The binder covers a patch of a Vibrio acyltransferase built mostly from loops, with strand residues and a stretch of helix also contributing. The surface is mixed, setting serines, asparagines and a few charges among leucines and tyrosines. The binder is a 117-residue nanobody, numbered sequentially along its chain rather than by an antibody scheme. Every structure here is a prediction, and every judgement about binding is drawn from those models, with nothing measured.

Target sequence: MSSFKIININGRFELGDNYFSGESLYISTNKYCDLIIEDKVMFGPEVMILGGNHNVGFSQGDIWDFKSDMKNSSNIKFERGCWIGARSLILSGALISEGSVIGAGSIVSHYIPPYVIAVGSPAKKYRARFSKLELETLLPLVNSSLTLKQIESNYKSYGIKFRE

Starting nanobody: QVQLQESGGGLVQAGGSLRLSCAASGSTLDFFQMGWYRQAPGKQRELVAVILGLDPIYADSVKGRFTISRDNAKNTVYLQMDSLRPEDTAVYYCNADSDEGLDSDYWGQGTQVTVSS

Folding the sequences together gives this model.
């Protein structure tokens, strides 16, 4: 399916071998925001990825008057096998871990744990995609570098319970 | 606003160990990218380690010797420093990058680490 895309990437860019995007993908990053899209990432239509910022803390004039981009902008990373729902907004600092799903219309500027569904503006309500047993079977099938123990500890830290 | 307070610095002999802590108040750190930076006299501040998800990133000069970790329940980030060398002597700063998508950084005041030969 042919689609219109607006791509203005000025920082470091890494793209995995396979990805899919619905219509109207919009990407704009400045030279200080690296963008990493790992293998088998799927984007729904009208996803917007915006990396980099102006200096909101500038106190010697209007933001307009600050002559350079924000240095040390937080990066944006989509780990393998994640799916970004339609019309989601992805901002500097987003790390969407492997196998996670972002619900349509969500805003992400933060960490999303692996193998969860995350929804909202901001997308900070997580639920697990899988039971513990399902995940234990899946990780080797997709050649994940994560162990079940790493995910268990991570879920405990974020109050996420495995599916029953 | 987030306030960061480092502790655990001090004087140690080469080959020794120290554990730095960074406690936060004013907000939880769960969603922040956290990091440690250091600045030696007369040098630029340099990255030591950052953690956001499961795979921390380290400067080449500290790989295998330093370990960053976080404890969200205690709202604290740690830097375990082993096999210390005189060149690790610096002020170590804790950093939190805002989760608002605006790249608004918060910094601690720093803690001095001095490694004697």
């Amino acid at each position: 399916m042919s689609s219109f895309k607006i791509i203005n990437i000025n920082g470091r860019f890494e793209l995995g071998d396979n990805y899919f995007s619905g219509e109207s993908l919009y990407i704009s990053t400045n030279k200080y925001c690296d963008l990493i899209i790992e293998d088998k990432v799927m984007f729904g239509p009208e996803v917007m990825i915006l990396g980099g910022n102006h200096n909101v803390g500038f106190s010697q004039g209007d933001i307009w008057d600050f002559k350079s981009d924000m240095k040390n902008s937080s990066n944006i990373k989509f780990e393998r096998g994640c799916w970004i729902g339609a019309r989601s907004l992805i901002l500097s600092g987003a790390l969407i871990s492997e196998g996670s799903v972002i619900g349509a219309g969500s805003i992400v500027s933060h960490y999303i744990p692996p193998y969860v569904i995350a929804v909202g503006s901001p997308a900070k309500k997580y639920r697990a995609r899988f039971s513990k047993l399902e995940l234990e079977t899946l990780l080797p099938l997709v050649n994940s570098s994560l162990t079940l123990k790493q995910i268990e500890s991570n879920y405990k830290s974020y109050g996420i319970k495995f599916r029953e | 606003q987030v306030q960061l307070q480092e502790s655990g610095g001090g004087l140690v002999q080469a080959g020794g160990s120290l554990r730095l802590s960074c406690a936060a108040s004013g907000s939880t750190l769960d969603f922040f990218q956290m990091g440690w930076y250091r600045q030696a006299p007369g040098k630029q501040r340099e990255l030591v380690a950052v953690i956001l998800g499961l795979d921390p990133i380290y400067a080449d000069s500290v790989k295998g010797r330093f370990t960053i970790s976080r404890d969200n329940a205690k709202n604290t980030v740690y830097l375990q420093m082993d096999s210390l060398r005189p060149e690790d002597t610096a002020v170590y700063y804790c950093n939190a990058d805002s989760d608002e998508g605006l790249d608004s950084d918060y910094w601690g005041q720093g803690t001095q680490v001095t490694v004697s030969s």

Each variant is made from the parent, meaning the best design at that point, and compared with it.

## E100Q

Glu100, in the binder's CDR3, only grazes the target's Ser109. Replacing it with glutamine is predicted to be very harmful, and the variant cannot be placed reliably on the target. The charge may matter, but so faint a contact does not explain the loss.

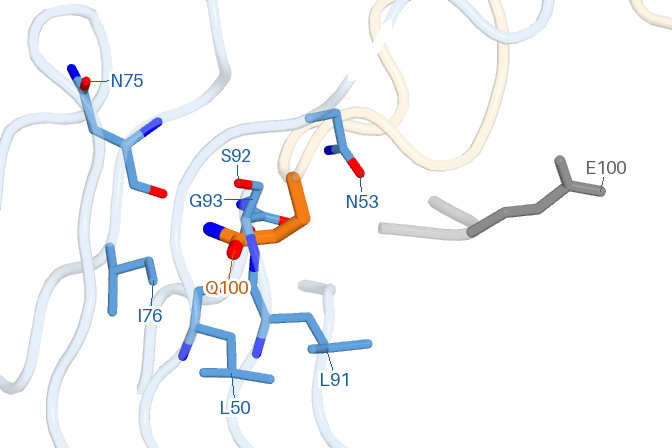
E100Q laid onto the parent's pose near target Asn53, Leu91, Ser92 and Gly93, with the old side chain gray, the new one orange and target residues blue. In every panel, a dashed line is a polar contact in that particular model; a bond that most other predictions lack is treated as absent in the text.

## S104V

Further along CDR3, Ser104 brushes the target's Val56. Valine here is predicted to be helpful, and this variant becomes the parent. The contact stays marginal, and the binder's framework Asn72 loses a hydrogen bond to target Ser157. A nonpolar neighbour may suit Val56 better, though the contacts show no clear cause.

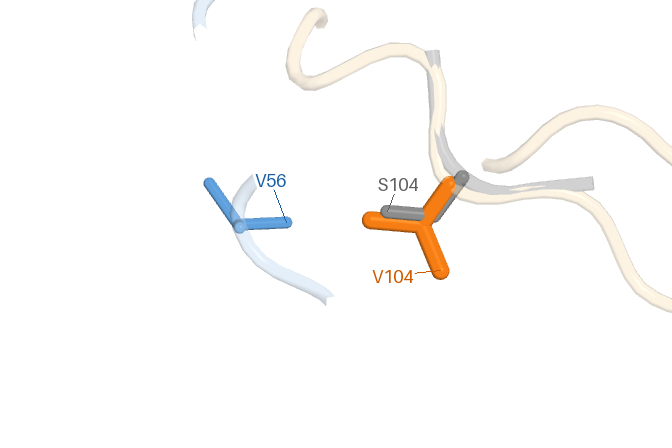
S104V beside target Val56.

## D55R

Asp55 in CDR2 sits close to the target's Glu79, pairing two negative charges. On paper arginine turns repulsion into attraction, yet the mutation is predicted to be severely harmful. No dependable complex emerges to show why, and the parent keeps its aspartate.

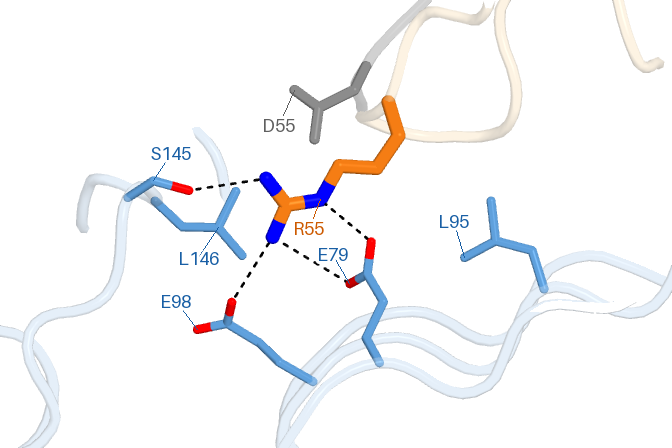
D55R with target Glu79, Leu95, Glu98 and Leu146.

## D30L

Asp30 in CDR1 hydrogen-bonds to the target's Tyr158 through its backbone. Leucine is predicted to be harmful and is dropped. It keeps that bond and rests against target Ser157 and Tyr158, while binder Asn72 and Gly101 gain hydrogen bonds to target Ser157 and Ser109. The contacts do not account for the result: more of them need not mean a better design.

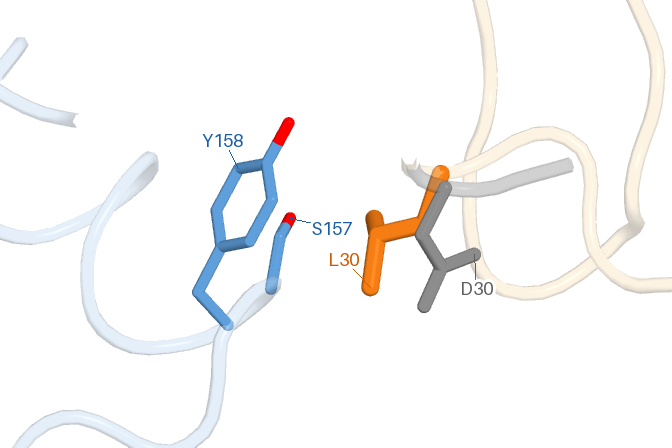
D30L beside target Ser157 and Tyr158.

## D30F+F31E

This variant changes Asp30, with its backbone bond to target Tyr158, together with Phe31, which nestles among the target's His110, Lys124, Tyr126 and Tyr158. The pair is predicted to be highly harmful, leaving no trustworthy pose. Putting a charge into a largely aromatic site is a plausible cause, but the two mutations cannot be separated.

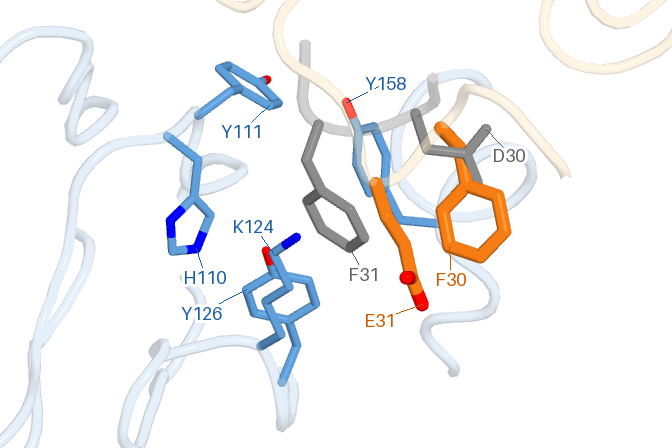
D30F+F31E with target His110, Tyr111, Lys124, Tyr126 and Tyr158.

## L52A

Leu52 in CDR2 lies against the target's Leu95 and Tyr111. Trimming it to alanine is predicted to be very harmful, and the docking becomes uncertain. A methyl group is probably too small to cover this hydrophobic patch.

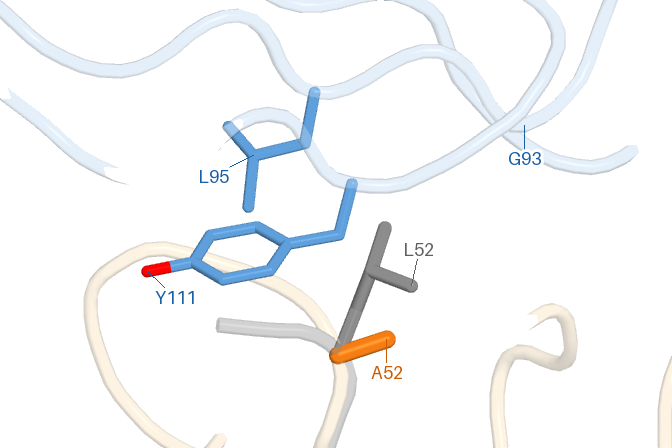
L52A laid onto the parent's pose, with target Gly93, Leu95 and Tyr111.

## D99E+L102N

In CDR3, Asp99 forms a salt bridge with target Lys124 and a backbone hydrogen bond to Ser109, while Leu102 skims the target's Asn53, Val56 and Met70. Together the mutations are predicted to be strongly harmful, with no convincing placement of the binder. The longer acid might misalign the bridge, or asparagine might suit its partly greasy surroundings poorly.

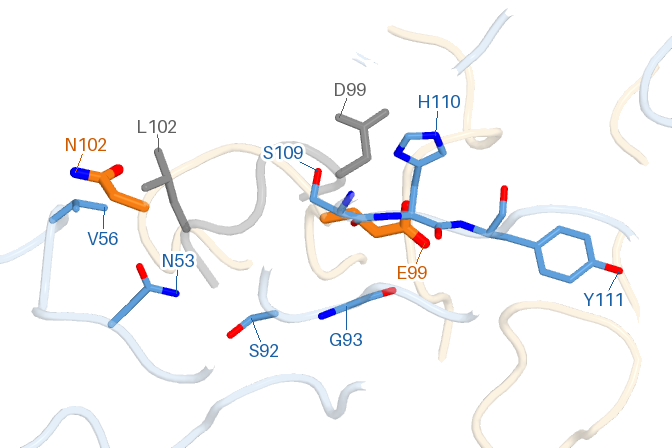
D99E+L102N laid onto the parent's pose, with target Asn53, Val56, Ser109 and His110.

## L54I

Leu54 in CDR2 contacts the target's Pro114, Leu146 and Asn154. Its isomer is predicted to be harmless, without any gain, so leucine stays. Ile54 retains all three partners and adds target Gln150, suggesting that this site tolerates a change in branching.

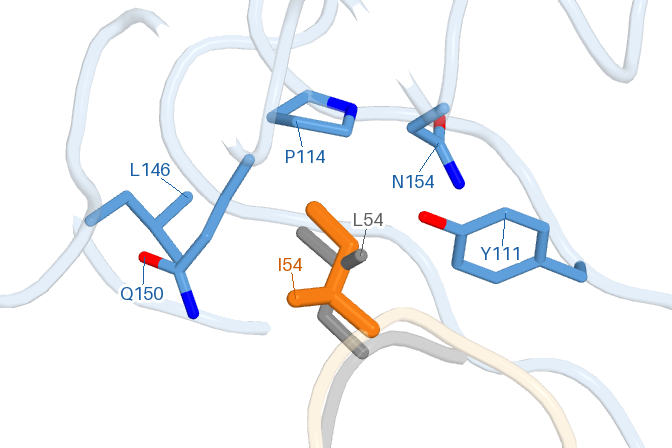
L54I among target Pro114, Leu146, Gln150 and Asn154.

## D97V

Asp97 in CDR3 hydrogen-bonds to the target's Ser74. The switch to valine is predicted to be helpful and joins S104V in the parent. Val97 hardly reaches Ser74, but binder Asp103 now presses against that serine, and Phe31 picks up target Tyr111. Removing an acid from a crowded, acidic loop may let its neighbours settle better.

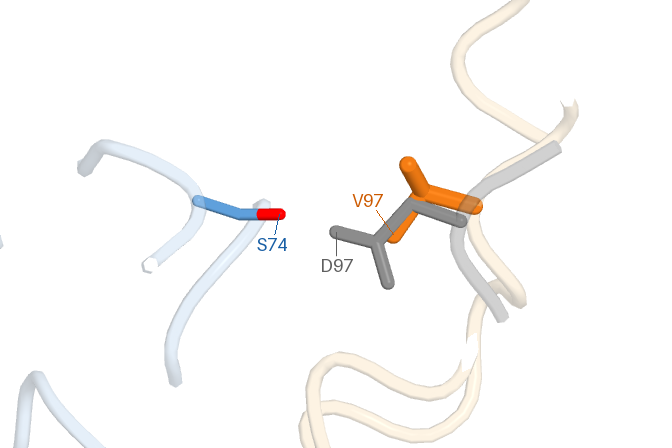
D97V beside target Ser74.

## L52I

Here isoleucine replaces the binder's Leu52, which covers target Leu95 and Tyr111. Conservative as it looks, the mutation is predicted to be very harmful, and no well-defined complex results. Branching nearer the backbone may fit badly among this parent's side chains.

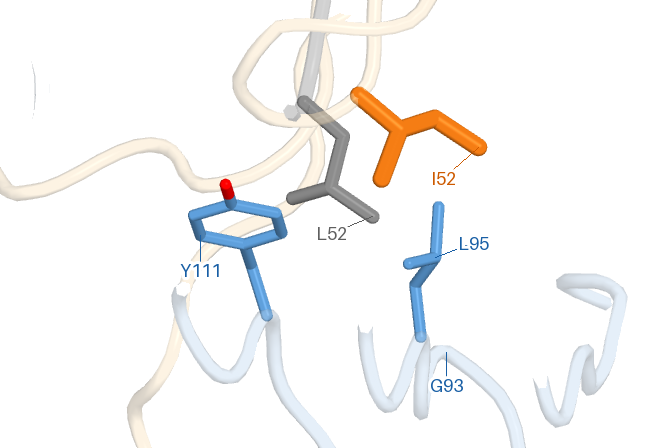
L52I with target Gly93, Leu95 and Tyr111.

## L54M

The binder's Leu54, against target Pro114, Leu146 and Asn154, now becomes methionine. This is predicted to be harmless but no advance, and the parent stands. Met54 touches the same three residues, so several similarly sized hydrophobic side chains seem to serve.

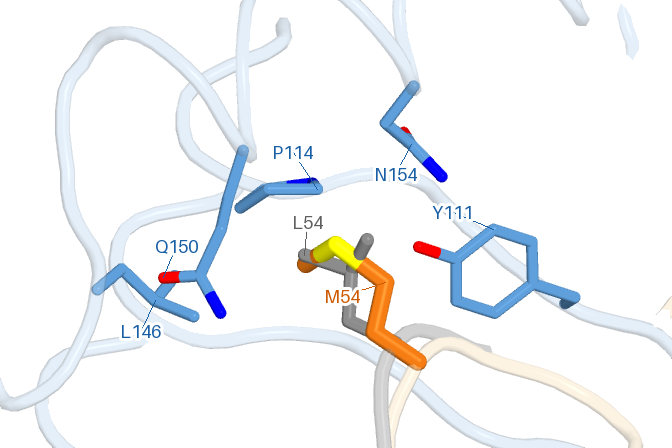
L54M among target Pro114, Leu146, Gln150 and Asn154.

## D103G

Asp103 in CDR3 is tucked against the target's Asn53, Ser73 and Ser74, hydrogen-bonding to all three and to the backbone of Ser74. Removing its side chain is predicted to be harmful. Gly103 makes only glancing contact with target Asn53 and Asn72, and the lost polar network is the likely cost.

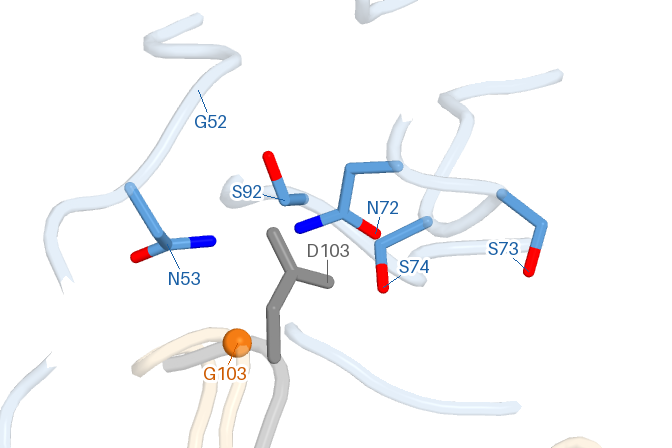
D103G with target Asn53, Asn72, Ser73 and Ser74.

## D99G

This time Asp99, partner to target Lys124 and Ser109, changes alone. Glycine, too, is predicted to be harmful. The backbone bond to Ser109 survives, but the salt bridge goes, and binder Phe31 slips off target Tyr111 and Tyr158. The aspartate may help seat CDR1 as well as its own loop.

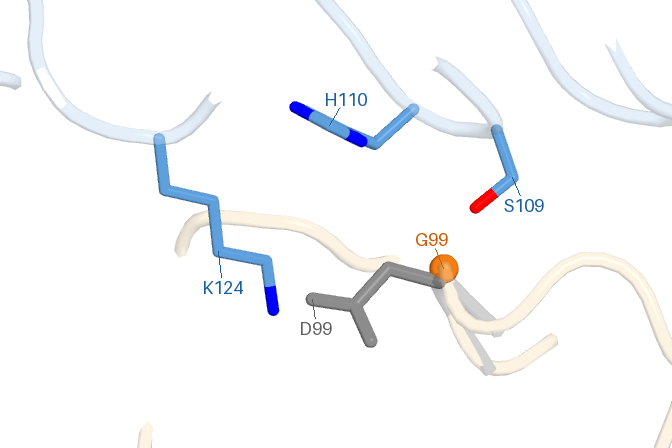
D99G with target Ser109, His110 and Lys124.

## L52I+D55R

Two CDR2 mutations return together, at Leu52, on target Leu95 and Tyr111, and at Asp55, near target Glu79. The combination is predicted to be helpful and becomes the parent. Ile52 keeps both partners, while Arg55 forms a salt bridge with Glu79, lies along Leu95 and hydrogen-bonds to target Ser97. Binder Gln33 gains a bond to the backbone of target Gly93, although Phe31 leaves Tyr111 and Leu54 leaves Pro114 and Leu146.

Each mutation fares badly alone, so they may accommodate one another around Leu95. However, D55R is tested singly only before D97V is present, so Val97 could also be what lets arginine work.

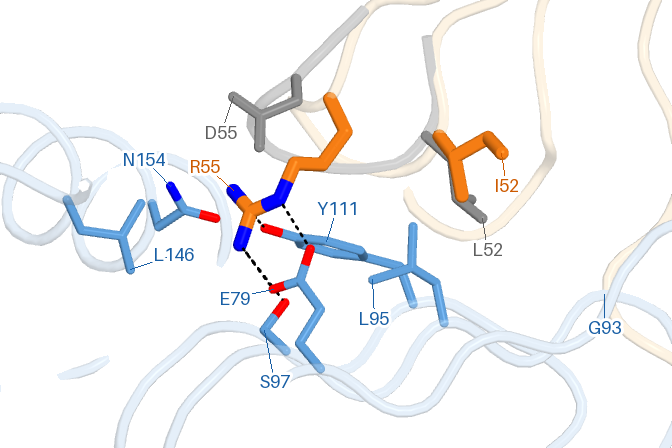
L52I+D55R with target Glu79, Leu95, Ser97 and Tyr111.

## D99N

Asparagine preserves the shape of the binder's Asp99, which bridges to target Lys124 and bonds to Ser109, but removes its charge. The change is predicted to be very harmful. Asn99 keeps the backbone bond, hydrogen-bonds to target Ser74 and contacts Gly93 and Ser109. Binder Glu100 takes over Lys124, and Asp103 loses its packing against target Ser73. The loop appears to rearrange, and the substitute bridge apparently does not compensate.

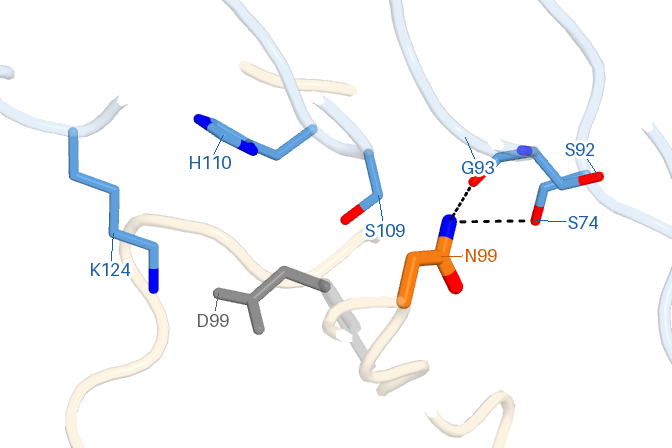
D99N with target Ser74, Gly93, Ser109 and Lys124.

## What this target wants

The best design carries L52I+D55R+D97V+S104V. It is predicted to be a large improvement on the start, with a confidently modelled interface.

Final nanobody: QVQLQESGGGLVQAGGSLRLSCAASGSTLDFFQMGWYRQAPGKQRELVAVIIGLRPIYADSVKGRFTISRDNAKNTVYLQMDSLRPEDTAVYYCNAVSDEGLDVDYWGQGTQVTVSS

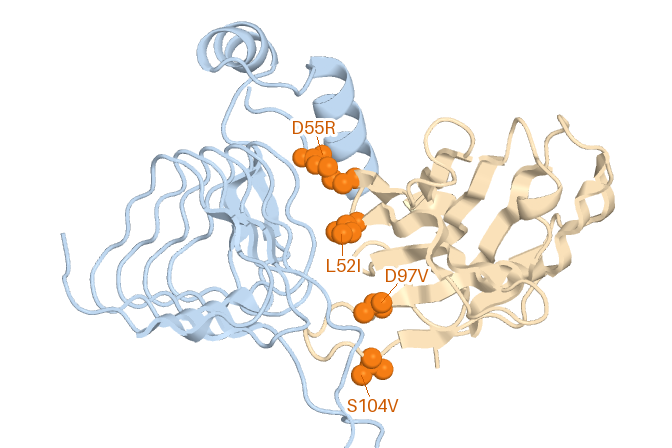
The final complex, with the target pale blue, the binder pale orange and the side chains that differ from the start as orange spheres.

In CDR3, the predictions favor aspartate at 99 for the target's Lys124 and at 103 for its Asn53 and Ser74. They also favor keeping Glu100, and valine over the original polar residues at the lightly engaged positions 97 and 104.

In CDR1, the models favor leaving Asp30 alone and keeping Phe31 among target His110, Lys124, Tyr126 and Tyr158, though Phe31 is never changed singly. In CDR2, they favor a substantial hydrophobic side chain at 52 over target Leu95 and Tyr111, ideally isoleucine accompanied by Arg55 reaching Glu79. Position 54 accepts leucine, isoleucine or methionine.

The predictions argue against neutralizing binder positions 99, 100 or 103, shrinking 52, or introducing Ile52 or Arg55 without the other.